Q: What is the target?

A: A bacterial CheW-like domain-containing protein. The site spans a helix and several strands, with hydrophobic patches bordered by charges. Structures and outcomes here are all computed, never measured.

Q: The target's sequence is: MPDFPTGPGKKILDQVRRTQQDQLASETIDSPLQQYLSFLLNEDWYGLSVYHLVEVLPPPKITRVPSVPDHILGVINLRGEVLSTIDLKRFFGLPQGESTEDQAIVVVEHAGVRTGLLVDDIGDLVDLAPEDLSEEPLLAGTSQRVFFEGAAPWGEGFLTIIRPEGIFQAEGMYSYQG

The starting minibinder is: DEERRERMQLFLAFIEEVYGGSMKEFLRDMREELGADASFEDLFRRLREDPDNEEAMAFFARLAARQ

Computed backbone of the complex, before any changes:
Amino acid sequence: MPDFPTGPGKKILDQVRRTQQDQLASETIDSPLQQYLSFLLNEDWYGLSVYHLVEVLPPPKITRVPSVPDHILGVINLRGEVLSTIDLKRFFGLPQGESTEDQAIVVVEHAGVRTGLLVDDIGDLVDLAPEDLSEEPLLAGTSQRVFFEGAAPWGEGFLTIIRPEGIFQAEGMYSYQG
Amino acid sequence: DEERRERMQLFLAFIEEVYGGSMKEFLRDMREELGADASFEDLFRRLREDPDNEEAMAFFARLAARQ
């Protein structure tokens, strides 16, 4: 019988474990690269810090909730937890498009409250240094600093970084008692 | 909750190293292996039950071999 395999899969997993340990060891030092999950709203790229990331789901069946603002799509059930879902394009006042099979729900958490964010497509993980973010390219004419940290050059355009605290605060995210 | 963040960081590091940062490709392969409804919690549960869980390690090795 062959011995226990020691192939490249084990080597990669050991490397991943060392990388995780190194990240934990370095968390107390200067401003290292920050990691973001990128996603698409229409033709523009946005991102949010993975610090807030809980889950990425294909869009489940969303249960509509009456008497809520238009950007609240409804609720979903995530392993027994009922979460509100937000249409980010409606929340930001962006043009609406048709649903596609590439849409996803990005579940995020802030201050013990979770919500799902509907996006048009999931992109890559992106590492940015804090100095790469600039407030100058924010959307004009609004209180953009509440909802956005800034933007960084990305590909042929920009990656606009969302400030989740602003979204949670504006929506008045609630804990419901069962 | 600190445990969940540690597990999330492990998944993100794996996605970066093995999938070049592509969350979309990682999710597709994960769900092909575990089912269309598979979630990060399913991976978290596997690793939590036994940190040296041979089934979980074999799963990640199969994902890495796809690349």

True or false: mutating the binder's glutamate 6 to aspartate, glutamate 41 to leucine and alanine 64 to methionine would cost binding.

A: True, the predicted loss is large. Met64 reaches the target's Phe4, Pro5, Lys10 and Leu13, but Leu41 trades target Arg79 for Glu55. The binder shifts, losing hydrogen bonds to target Glu55 and Val56.

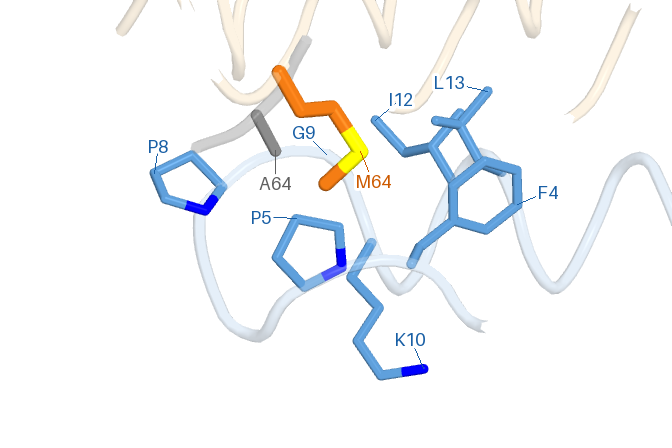
Alanine 64 to methionine near target Phe4 and Leu13, with the old side chain gray, the new orange and target residues blue. Each close-up shows one of several predicted models, with close polar atoms joined by dashes; a bond that most other predictions lack is treated as absent in the text.

Q: Do glutamate 17 to aspartate and glycine 21 to leucine make a stronger partner?

A: No, a far weaker one is predicted, with no reliable placement. Glu17 touched target Val16, and Gly21 made a backbone hydrogen bond with target Leu125. Leucine may crowd that close approach.

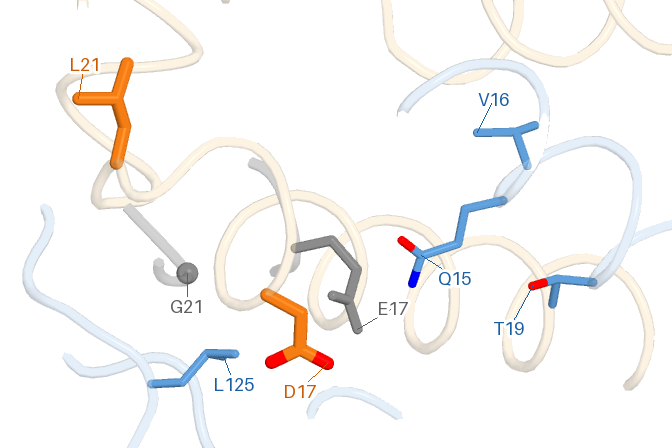
Glutamate 17 to aspartate and glycine 21 to leucine, with target Val16 and Leu125.

Q: Would phenylalanine 40 to aspartate and methionine 57 to alanine hurt the grip?

A: Yes, severely in the prediction, which leaves the binder's position uncertain. Aspartate brings a like charge where Phe40 met target Glu55, and alanine probably lacks Met57's reach to target Leu13.

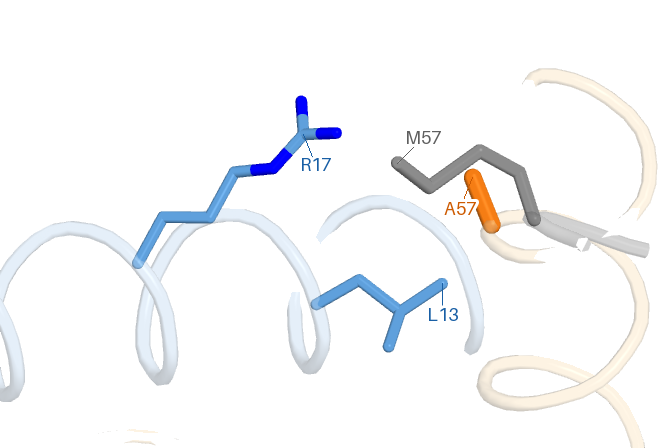
Methionine 57 to alanine, overlaid on the earlier pose, with target Leu13 and Arg17.

Q: Would isoleucine 15 to alanine and lysine 24 to arginine be a step backward?

A: Yes, a large predicted one, with no dependable complex. Ile15 covered target Leu125, and Lys24 formed salt bridges with target Asp102 and Asp121. Arginine keeps the charge, so lost hydrophobic bulk is a plausible cause.

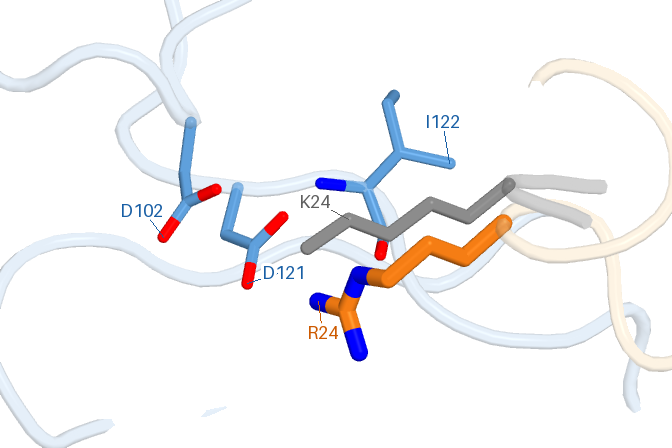
Lysine 24 to arginine, overlaid on the earlier pose, with target Asp102 and Asp121.

Q: True or false: glutamate 2 to alanine, serine 39 to threonine and proline 51 to glutamine would cost binding.

A: True, predicted binding falls sharply. Thr39 lacks serine's hydrogen bond to target Arg79, and binder Arg31 loses its bond to target Val56. Positions 2 and 51 had little contact to lose.

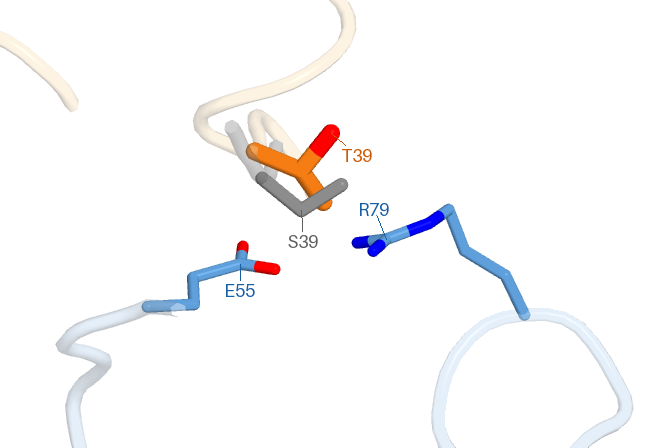
Serine 39 to threonine, with target Glu55 and Arg79.

Q: Do phenylalanine 14 to leucine, serine 39 to tyrosine and alanine 61 to serine make a stronger partner?

A: No, a much weaker one is expected, with no clear docking. Phe14 rested against target Leu13 and Val16, while Ala61 only grazed target Gly9. Leucine may underfill its space, or tyrosine overfill Ser39's beside target Arg79.

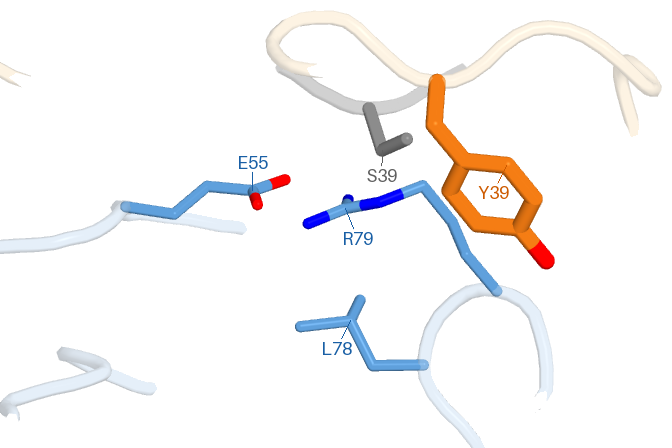
Serine 39 to tyrosine, with target Glu55, Leu78 and Arg79.

Q: Would arginine 5 to phenylalanine and glutamate 41 to aspartate hurt the grip?

A: Yes, greatly, by prediction. Phe5 still touches target Tyr51 but loses arginine's hydrogen bond to its backbone. The shorter Asp41 leaves target Arg79, and the binder shifts, taking Ile15 off target Leu125.

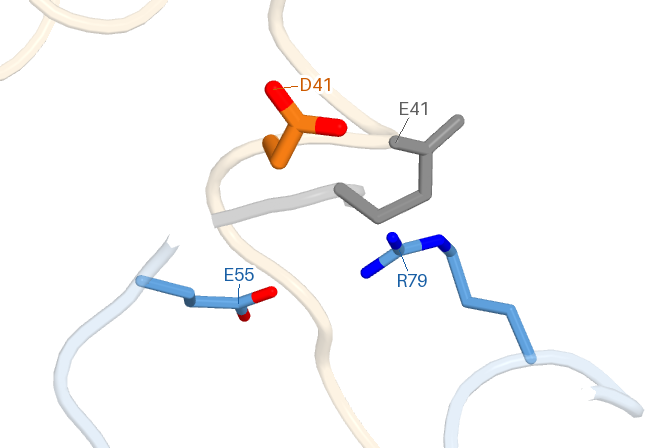
Glutamate 41 to aspartate, with target Glu55 and Arg79.

Q: Would arginine 5 to methionine, again with glutamate 41 to aspartate, be a step backward?

A: Yes, binding is modelled as far worse. Met5 also touches target Tyr51 without the hydrogen bond, and Asp41 sits near the like charge of target Glu55. Both candidates share that aspartate, so losing Arg5 cannot be singled out.

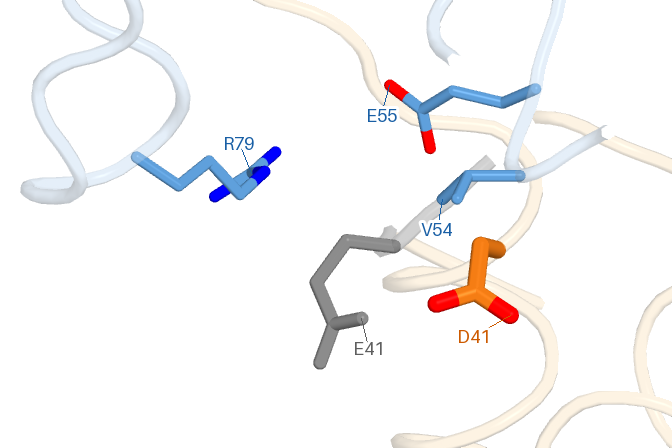
Glutamate 41 to aspartate, with target Val54, Glu55 and Arg79.

Q: True or false: glutamine 9 to leucine and glycine 21 to phenylalanine would cost binding.

A: True, the computed loss is large, and no trustworthy placement emerges. Gln9 only brushed target Gln20, so suspicion falls on the bulky ring where Gly21 met target Leu125.

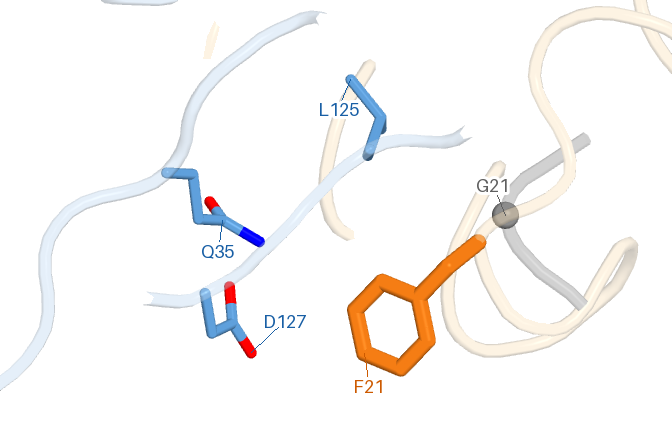
Glycine 21 to phenylalanine, with target Gln35, Leu125 and Asp127.

Q: Do arginine 4 to leucine, glutamine 9 to arginine and serine 39 to aspartate make a stronger partner?

A: No, a far weaker one is predicted. Leu4 meets target Val54, while Arg9 and Asp39 form salt bridges with target Glu27 and Arg79. However, the binder shifts and loses hydrogen bonds to target Glu55 and Val56, which may outweigh those gains.

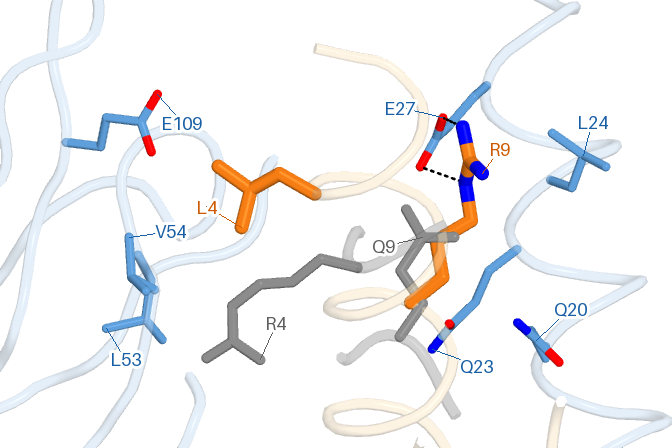
Arginine 4 to leucine and glutamine 9 to arginine, with target Val54 and Glu27.

Q: Would phenylalanine 14 to methionine and glycine 21 to serine hurt the grip?

A: Yes, the expected weakening is large. Met14 keeps target Val16 but loses Leu13. Ser21 preserves the backbone bond with target Leu125, yet binder Phe40 loses its bond to target Glu55.

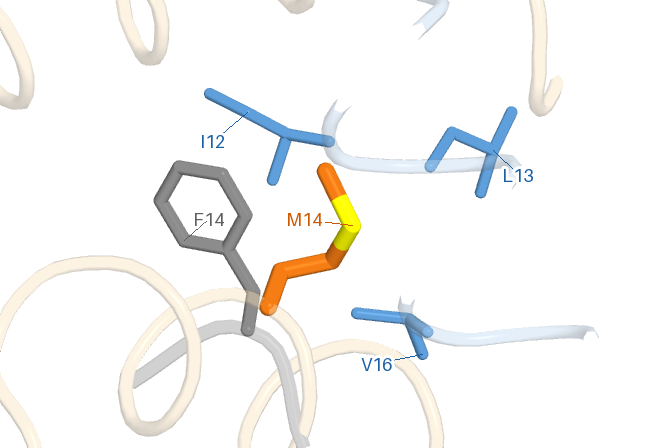
Phenylalanine 14 to methionine, with target Ile12, Leu13 and Val16.

Q: Would leucine 12 to methionine, valine 18 to threonine and phenylalanine 40 to tyrosine be a step backward?

A: Yes, a large one in the prediction, with the docking unresolved. Leu12 nestled against target Val50 and Leu125, Val18 grazed target Ile12, and Phe40 met target Glu55. These contacts do not reveal which modest change matters.

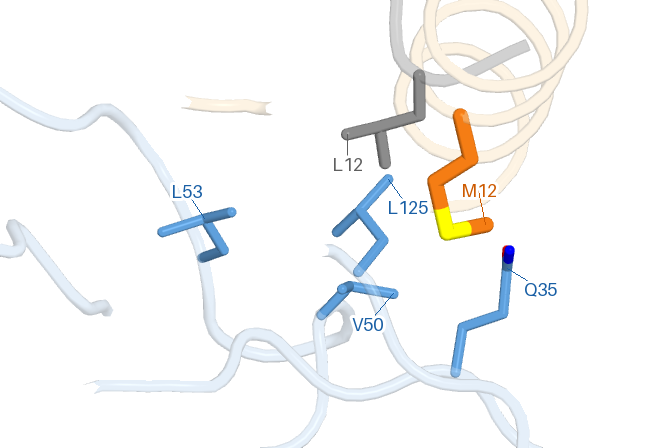
Leucine 12 to methionine, with target Val50, Leu53 and Leu125.

Q: True or false: phenylalanine 14 to isoleucine, serine 39 to aspartate and methionine 57 to phenylalanine would cost binding.

A: True, predicted binding drops steeply, with no credible placement. Ser39 bonded to target Arg79, and Phe14 and Met57 both touched target Leu13. Reshaping both may spoil that hydrophobic fit.

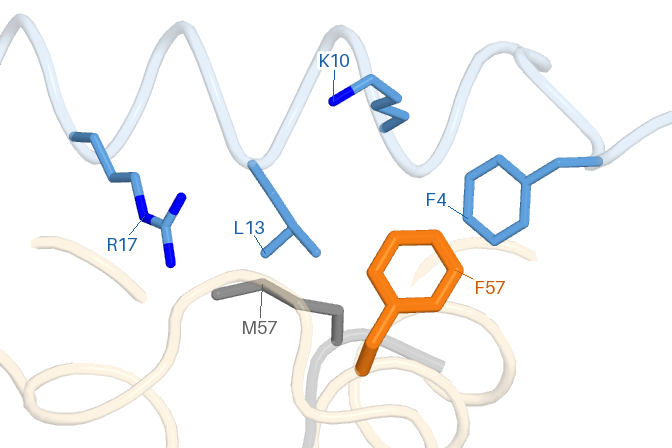
Methionine 57 to phenylalanine, overlaid on the earlier pose, with target Lys10 and Leu13.

Q: Do methionine 8 to leucine, glutamate 16 to lysine and serine 39 to threonine make a stronger partner?

A: Yes, a stronger one is predicted, and this candidate replaces the start as the best design so far. Lys16 turns a like-charge encounter with target Asp127 into a salt bridge, a plausible but unisolated cause. Leu8 touches target Leu53 instead of Val54, and this time Thr39 keeps the hydrogen bond to target Arg79.

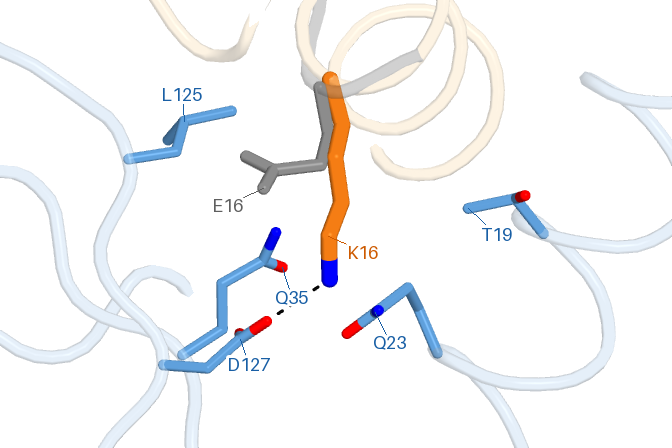
Glutamate 16 to lysine, with target Gln35, Leu125 and Asp127.

Q: From that design, would leucine 10 to histidine, lysine 16 to leucine and methionine 23 to alanine hurt the grip?

A: Yes, badly, by prediction, and the binder's position becomes uncertain. Leu10 touched target Gln20. Leucine cannot replace Lys16's salt bridge, and alanine probably leaves a gap where Met23 met target Leu37 and Ile122. The candidate is dropped.

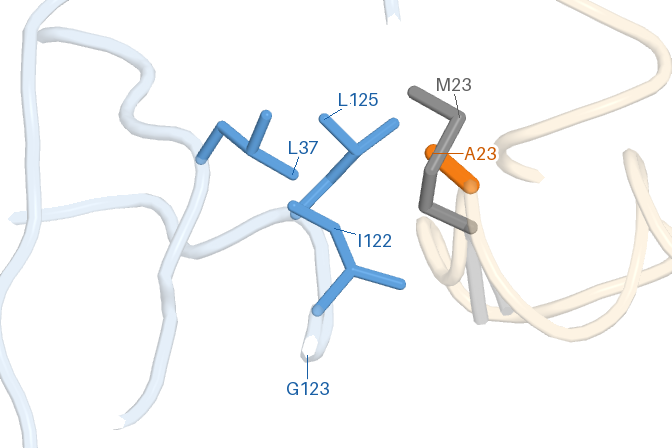
Methionine 23 to alanine, overlaid on the earlier pose, with target Leu37 and Ile122.

Q: Would arginine 4 to tyrosine and arginine 7 to glutamine be a step backward from the best design so far?

A: No, a predicted step forward, and both mutations stay. Arg4 sat near the like charge of target Arg114, whereas Tyr4 lies against target Val54 and hydrogen-bonds to its backbone. Position 7 makes no lasting contact either way, so tyrosine is the likelier contributor.

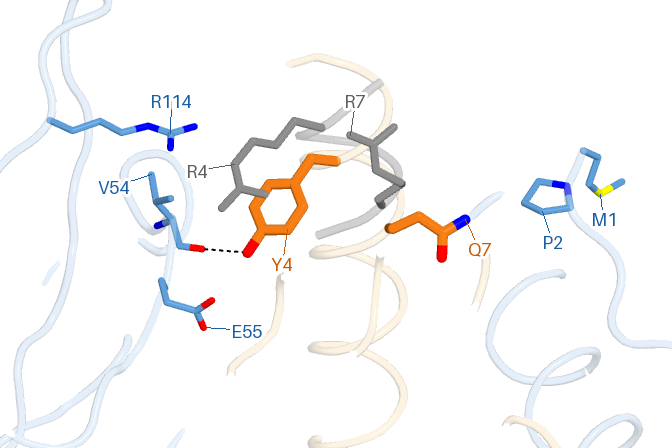
Arginine 4 to tyrosine and arginine 7 to glutamine, with target Val54 and Arg114.

Q: Which design is best overall?

A: That one, carrying Tyr4, Gln7, Leu8, Lys16 and Thr39, with a confidently predicted interface: DEEYREQLQLFLAFIKEVYGGSMKEFLRDMREELGADATFEDLFRRLREDPDNEEAMAFFARLAARQ

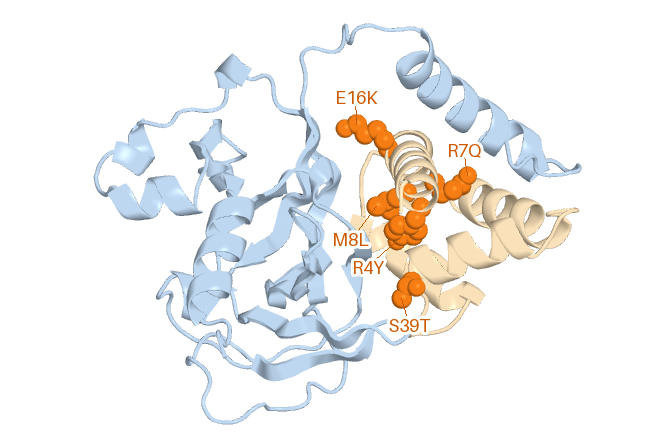
The final complex, target pale blue and binder pale orange, with side chains that differ from the start as orange spheres.

Q: What does this target want from a binder?

A: The predictions favor hydrophobic side chains that fit closely: Leu12 and Ile15 against target Leu125, Met23 against target Leu37 and Ile122, and Phe14 and Met57 along the target's helix.

They also favor complementary charges, with Lys16 facing target Asp127 and Lys24 facing target Asp102 and Asp121. Hydrogen bonds complete the interface, from binder Tyr4, Arg5, Gly21, Arg31 and Phe40 to target Val54, Tyr51, Leu125, Val56 and Glu55, respectively.

They suggest avoiding bulk at binder position 21, smaller hydrophobic side chains, and new contacts that displace the binder from those hydrogen bonds. Every candidate combines mutations, so each preference remains an inference.